The target is a bacterial SnoaL-like domain protein. Its binding site combines a helix rich in aromatic residues, strands bearing several basic side chains, and the adjoining loops.

Target sequence: MNDRTDAVPAHWHADTQDAGRLVRAVYECISGPAGAARDWARFRYLQHPRALSLRTVVEADGSTRAAVFDVDSYIADVEAFFTGNDFHEVETDQRIERFGQIAHIWSKYEARPTPDSPTVLKRGANSIQLCHEQGRWWVFCTVWDNEREGLRFDLF

The starting design is a helical minibinder of 93 residues: GLKDILSPEELEELRQALLRLRAISESSFWKDYLSWAAGQLTMSDEESVQSPKEQADVVSNMINSGIAANPDKLSPEEIESIKAALERMRAKV

Predicted complex (target, then binder):
């Protein structure tokens, strides 16, 4: 055991031992009241060092594009929003498919001002690719889209 | 939802306000959030858990916080027009 294990909270390490639990921990990292500091050290710990994330975009003319982030640019992009807004992202369901050291998770989410609020700010799904490496799971790529008119997540 | 309470013109005013805020926002996360809210105004949703008041609270929060996040990107006239649209919504909710 090296000194890195001694340097992190036990529950961060425990989160990395199960792919589904790891995804739920990511939602915890980005959730909180307006202006509260998010736990970006934990967020980074859960992500592979070369992790990417991507939001799909459908433009007004029907064309499509991707907004792509690494871990640092994702944090920079979302922090401006979290400064001014209560935001809690709750996983409502997930489905895991695993083959050896590879896992894919569909993770359904709802965004709410507080975890218990009846108000839903948005709904969608993350498509998450994970790998097991160095004795732990890593989030490697997260791609998401939101429900909208004509589009409901219904794979499960 | 608000679709059942507001006139088509009132709904379109709010939708255009959200889309304008999306257009001026530099944050992809803001754009995502604003796009979703704009789409919700026209959505017929059997799964909807949002009352008209809940939807109005979401729209008000997004517009007001979006204006605050972009203080030099809207003219005073645009801000006044957007706030008038919010007041018309609130009067019916």
């Amino acid at each position: 055991m090296n000194d890195r294990t001694d340097a992190v909270p036990a529950h961060w390490h425990a989160d990395t031992q199960d792919a589904g639990r790891l995804v739920r921990a990511v939602y915890e990292c980005i959730s909180g009241p307006a202006g509260a500091a998010r736990d970006w050290a934990r967020f980074r710990y859960l992500q592979h060092p070369r992790a990417l994330s991507l939001r799909t975009v459908v433009e007004a003319d029907g064309s499509t594009r991707a907004a792509v982030f690494d871990v640092d640019s994702y944090i920079a992009d979302v922090e401006a929003f979290f400064t001014g807004n209560d935001f809690h992202e709750v996983e409502t369901d997930q489905r895991i498919e695993r083959f050896g050291q590879i896992a894919h998770i569909w993770s359904k989410y709802e965004a709410r001002p507080t975890p218990d609020s009846p108000t839903v700010l948005k709904r969608g799904a993350n498509s998450i690719q994970l790998c097991h490496e160095q004795g732990r799971w890593w989030v490697f790529c997260t791609v998401w889209d939101n429900e909208r008119e004509g589009l409901r997540f219904d794979l499960f | 939802g608000l679709k059942d309470i507001l006139s088509p013109e009132e709904l379109e005013e709010l939708r255009q306000a959200l889309l304008r805020l999306r257009a001026i926002s530099e944050s992809s996360f803001w754009k995502d959030y604003l796009s979703w809210a704009a789409g919700q105004l026209t959505m017929s949703d059997e799964e909807s858990v949002q009352s008209p008041k809940e939807q109005a609270d979401v729209v008000s929060n997004m517009i007001n916080s979006g204006i605050a996040a972009n203080p030099d990107k809207l003219s005073p006239e645009e801000i006044e027009s957007i706030k008038a649209a919010l007041e018309r919504m609130r009067a019916k909710v």

All structures and binding effects described here are computed, not measured, and may be mistaken. Each design is made from, and compared with, the best so far, called the incumbent. Mutations always refer to the binder.

The first design combines E54H and S65F in helix 3, where Glu54 rests against target Pro118 and Ser65 hydrogen-bonds to target Asn85. It ranks far worse. No reliable binding mode emerges, though phenylalanine could not preserve the serine's hydrogen bond.

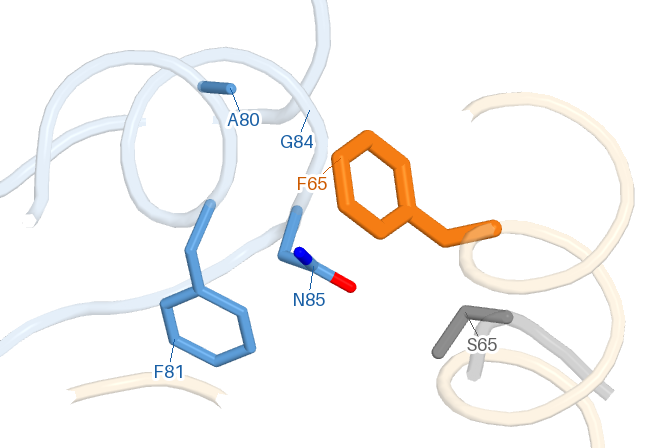
S65F is shown with the old side chain in gray, the new in orange, and target residues including Phe81 and Asn85 in blue. Dashes in these pictures mark polar contacts in a single prediction; a bond that most other predictions lack is treated as absent in the text.

S27R and F29K alter two residues that hydrogen-bond to target Asp77, with Phe29 also nestling among target Val78, Phe81, Phe82 and Phe87. The pair is predicted to be severely damaging. The binder cannot be placed with confidence, plausibly because lysine brings a charge into a hydrophobic pocket.

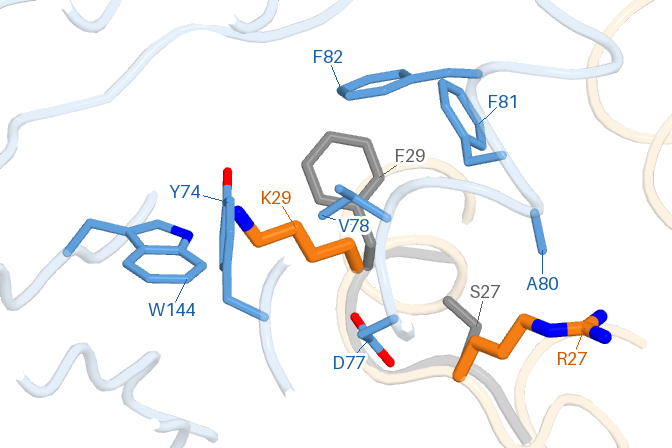
F29K and S27R are laid onto the earlier pose beside target Asp77, Phe81 and Phe82.

F29Y adds a hydroxyl to the same ring, while S28K replaces a serine that bonds to target Arg55 and touches target Phe69. This design ranks worse, and its pose is uncertain. Lysine may repel the arginine, or the hydroxyl may be costly to bury.

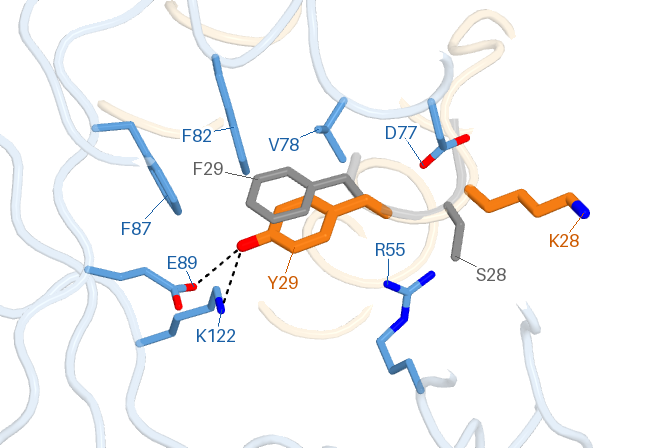
F29Y and S28K appear with target Arg55, Asp77 and Phe87.

D32T, paired with E54M beside target Pro118, replaces an aspartate that forms salt bridges with target Arg55 and Lys122 and a hydrogen bond with target Asn146. The result ranks far worse, without a dependable pose. Loss of the bridging charge is a likely contributor.

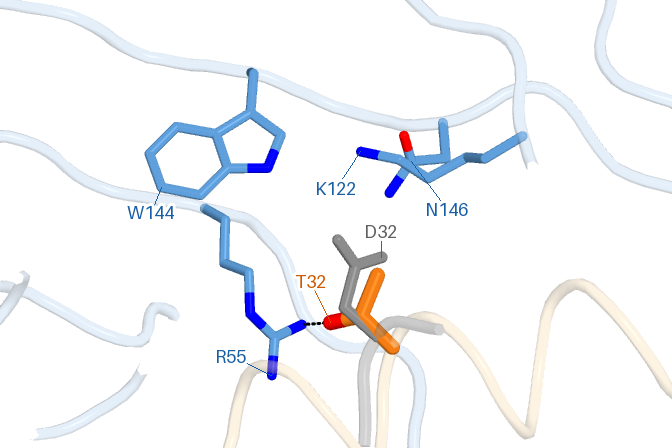
D32T is shown among target Arg55, Lys122, Trp144 and Asn146.

V49G, E54K, V58E and M62V change the face that meets target Pro118, Val120 and Leu121, although binder Met62 only grazes it. Together they are predicted to be highly damaging. No convincing complex forms, perhaps because glycine and glutamate cannot replace the valines' nonpolar packing.

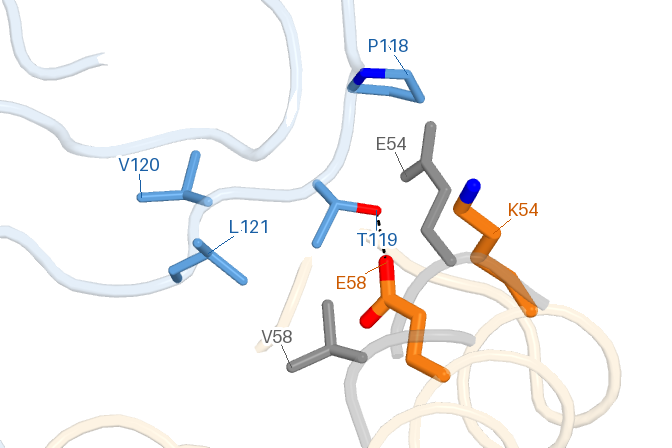
V58E and E54K face target Pro118 through Leu121.

D32S changes only the aspartate between target Arg55 and Lys122. It ranks worse, leaving the starting design as the incumbent. The pose is unresolved, but this single mutation suggests that a hydroxyl is a poor substitute for a carboxylate between two positive charges.

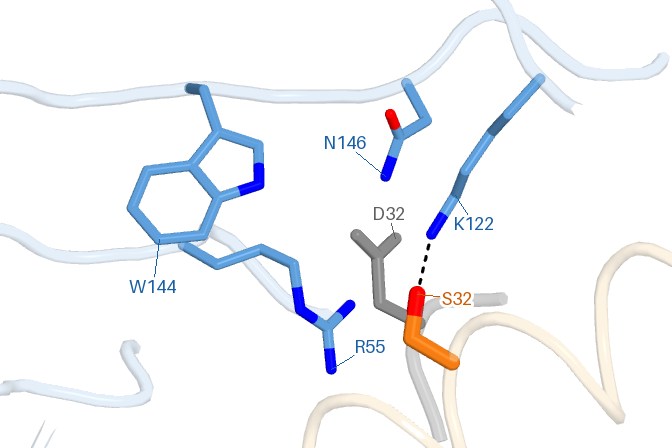
D32S appears with target Arg55, Lys122 and Asn146.

Y33M replaces a helix 2 tyrosine lying against target Phe81, Leu121 and Lys122. The design ranks far better and becomes the incumbent. Methionine keeps those partners and also reaches target Phe87, suggesting that a flexible, nonpolar chain fits this recess better than a rigid phenol. Elsewhere, binder Trp36 shifts its hydrogen bonding from the backbone of target Glu147 to that of Val120 and Leu121, and binder Asn61 loses its bond to target Asn85.

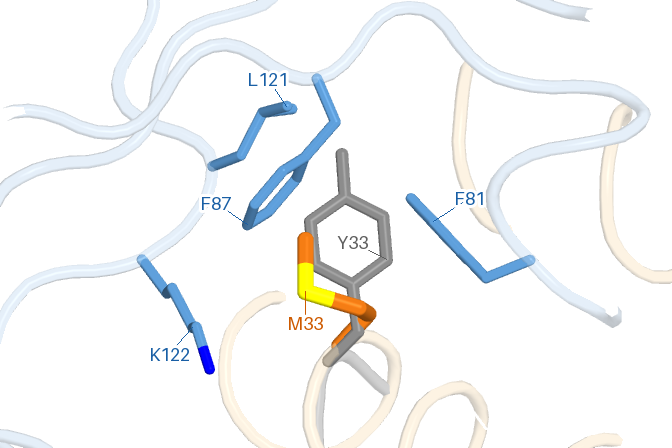
Y33M is shown among target Phe81, Phe87, Leu121 and Lys122.

Q50N shortens a loop residue bonded to the backbone of target Val120, and N61I replaces one now lacking a steady partner. The pair is predicted to be advantageous and is carried forward. Asn50 keeps the bond, Ile61 brushes target Asn85, Pro113 and Leu121, and binder Val58 settles against that leucine. Better nonpolar packing may be responsible, but neither mutation is tested alone.

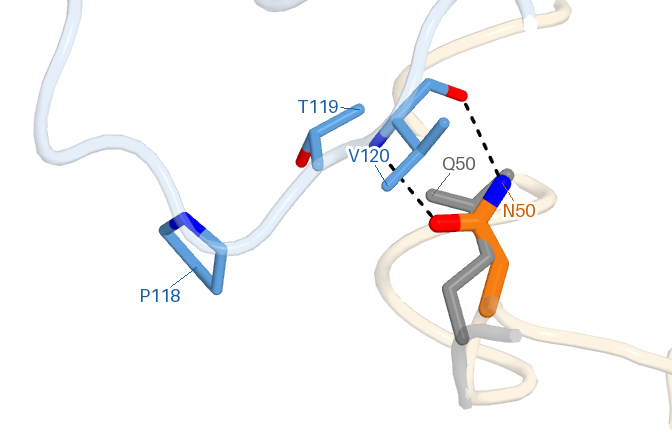
Q50N lies beside target Pro118, Thr119 and Val120.

The next design combines S28E near target Arg55, F29G in the aromatic pocket, E47W at a contact with target Glu149, Gly150 and Arg152, and N50D at target Val120. It ranks far worse. Glu28 gains salt bridges to target Arg55 and Arg65, but Gly29 vacates the pocket, Trp47 trades its partners for target Arg123, and Asp50 disengages. These losses probably outweigh the new charge pairing.

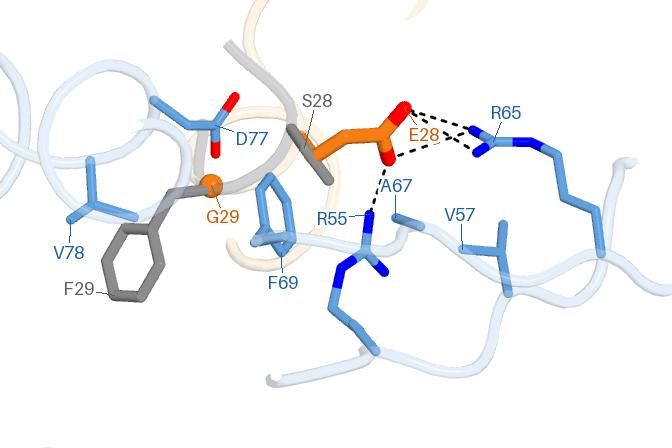
S28E and F29G appear with target Arg55, Arg65, Asp77 and Val78.

F29W enlarges the ring that sits among target Val78, Phe81, Phe82 and Phe87. It is predicted to be tolerated, ranking about level, and the incumbent stays. Tryptophan additionally reaches target Tyr74 and Trp144, so the pocket seems to accept a larger aromatic without rewarding it.

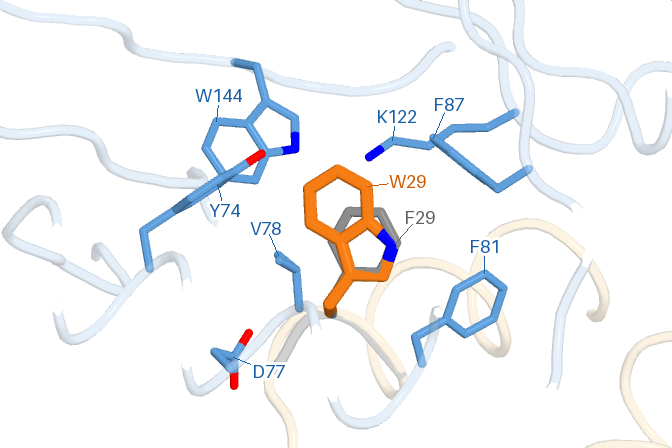
F29W is shown with target Tyr74, Phe81, Phe87 and Trp144.

W36F changes a ring covering target Val120, Leu121, Lys122 and Asn146, while N50L replaces the amide bonded to target Val120. This combination ranks far worse. Phe36 gains target Arg123 but leaves Val120 and Asn146, Leu50 packs without a hydrogen bond, and binder Val49 and Glu54 lose their packing. The hold on this target loop appears to loosen.

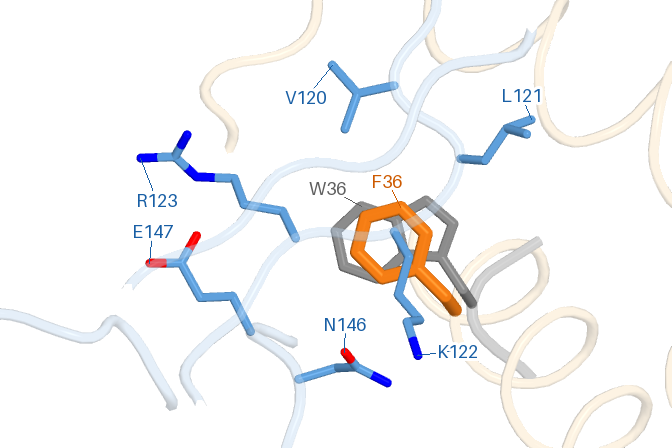
W36F appears beside target Val120 through Arg123 and Asn146.

S28P and M33R replace the serine bonded to target Arg55 and the methionine against target Phe81 and Phe87, while E46R and D57S alter glancing contacts with target Arg152 and Thr119. The set is predicted to be severely damaging and yields no trustworthy pose. Proline removes hydrogen-bond donors, and arginine probably suits a nonpolar recess beside target Lys122 poorly.

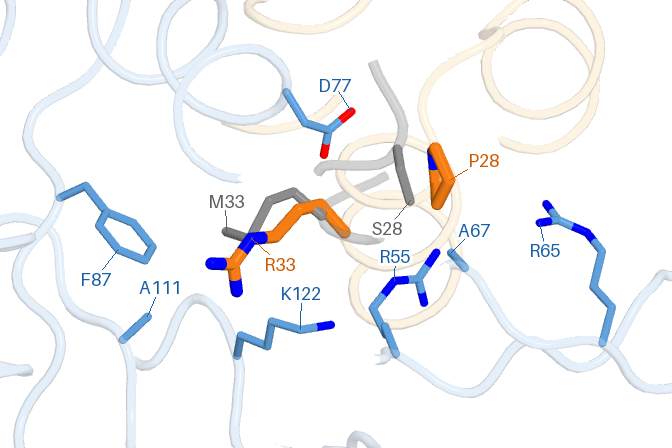
M33R and S28P are shown with target Arg55, Asp77, Phe87 and Lys122.

S27Y and S28E replace the serines bonded to target Asp77 and Arg55, alongside W36Y over target Leu121 and Lys122 and L86V, which has no steady target contact. The design ranks better and becomes the incumbent. Tyr27 exchanges hydrogen bonds for packing against target Asp77 and Ala80, Glu28 bridges target Arg55 and Arg65, and Tyr36 swaps target Val120 for Arg123 while retaining Asn146. The salt bridges are a plausible source of the gain, although no mutation is isolated.

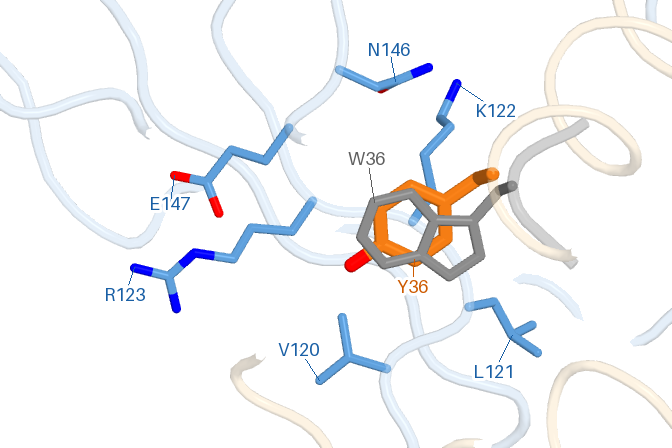
W36Y is shown with target Leu121, Lys122, Arg123 and Asn146.

E28F replaces that bridging glutamate and K31E a lysine skimming the same arginines, joined by M33S in the recess and N50H at target Val120. The outcome is a far worse ranking. Phe28 packs broadly but forms no salt bridges, while Glu31 pairs with target Arg65 at the cost of approaching target Glu59. Ser33 bonds to target Lys122 but loses Phe87 and Leu121, and His50 lacks the backbone bond. Any of these could contribute.

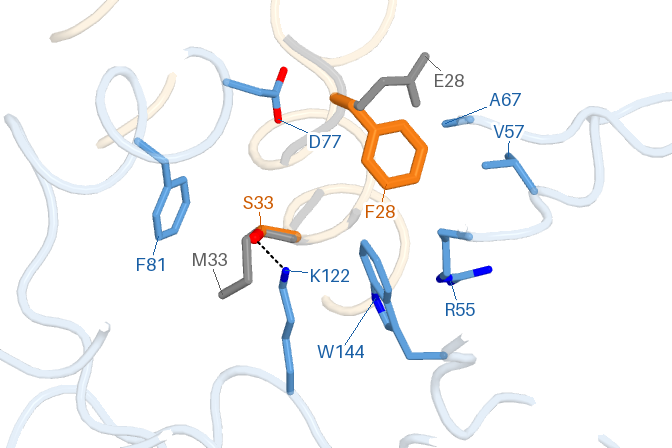
E28F and M33S appear with target Arg55, Phe81, Lys122 and Trp144.

E47D shortens a loop residue that touches target Glu149 and bonds to the backbone of target Gly150. The ranking is essentially unchanged, and the mutation is not kept. Aspartate makes both contacts, so either length seems adequate.

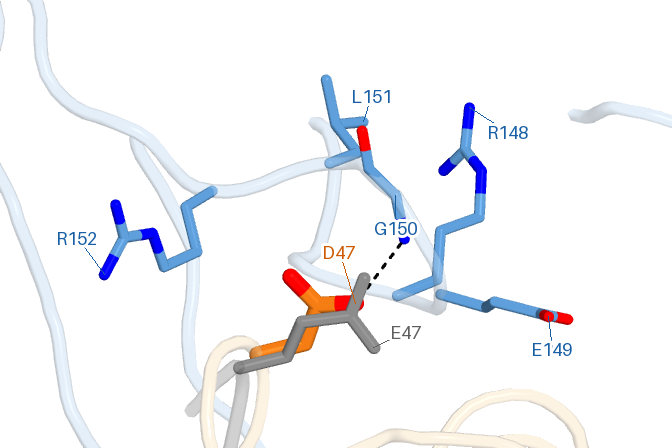
E47D lies beside target Glu149, Gly150 and Arg152.

M33W and Y36H alter two residues against target Leu121 and Lys122, with N50M at target Val120 and D57V at a faint contact with target Thr119. They are predicted to be highly damaging, and the binder's placement is uncertain. Tryptophan may overfill the recess, and Met50 cannot reproduce the amide's hydrogen bond.

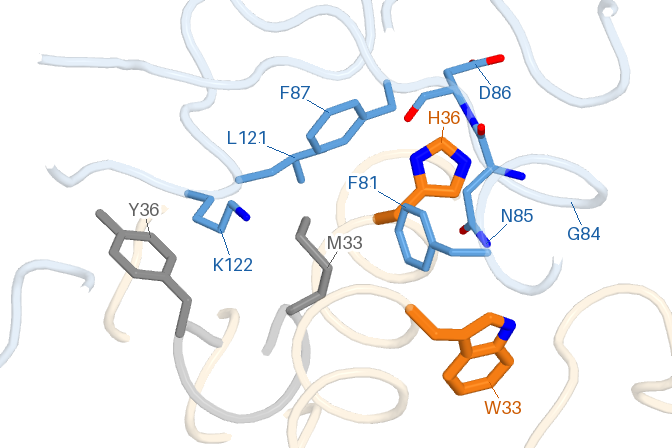
Y36H and M33W are laid onto the earlier pose near target Phe81, Phe87, Leu121 and Lys122.

W30F replaces an indole bonded to the backbone of target Ala80, together with Y36F near target Asn146, M43A at target Arg148, and A56V, which lacks a steady partner. This design ranks far worse and has no reliable pose. Removing two polar ring groups and trimming the methionine may each play a part.

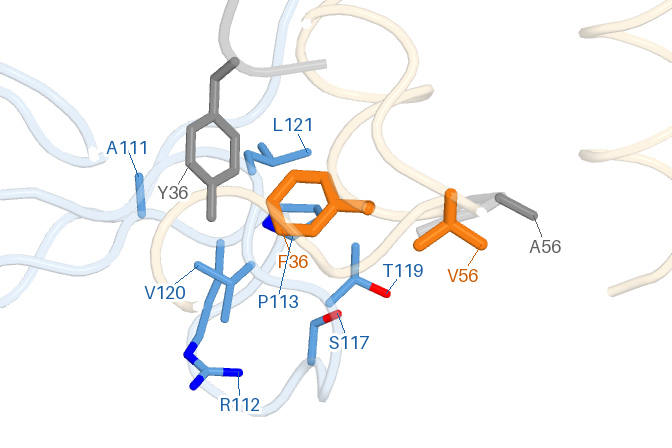
Y36F and A56V are laid onto the earlier pose with target Pro113, Thr119, Val120 and Leu121.

The best design overall ranks far better than the start and carries S27Y, S28E, Y33M, W36Y, Q50N, N61I and L86V. Its interface is predicted with confidence, and its sequence is: GLKDILSPEELEELRQALLRLRAISEYEFWKDMLSYAAGQLTMSDEESVNSPKEQADVVSIMINSGIAANPDKLSPEEIESIKAAVERMRAKV

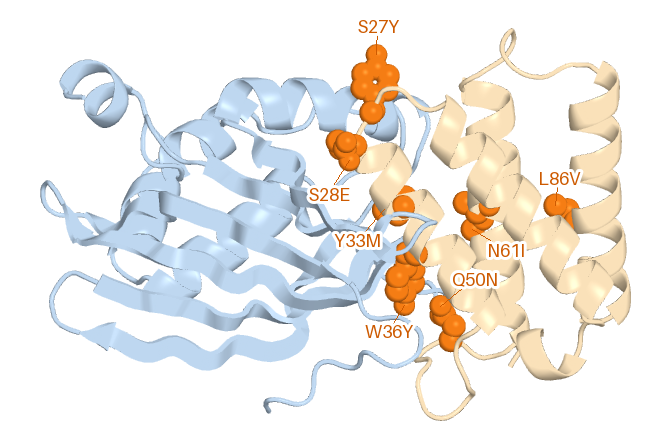
The final complex shows the target in pale blue, the binder in pale orange, and side chains differing from the start as orange spheres.

The predictions favor a binder whose helix 2 presents hydrophobic and acidic side chains side by side. The patch around target Phe81 and Phe87 takes phenylalanine or tryptophan at binder position 29 and methionine at 33, the clearest single improvement. Target Arg55, Arg65 and Lys122 are matched by binder Asp32 and, on less direct evidence, Glu28. Around this core, the favored designs keep tryptophan at 30, tyrosine or tryptophan at 36, an acid of either length at 47, an amide at 50 for the backbone of target Val120, and nonpolar residues at 49, 58 and 61 against target Val120 and Leu121.

The predictions disfavor removing the charge at binder position 32. They also argue against charged or very small residues at 29 and 33, phenylalanine at 36, and loss of the hydrogen bond at 50, although these cautions rest on designs carrying several mutations at once.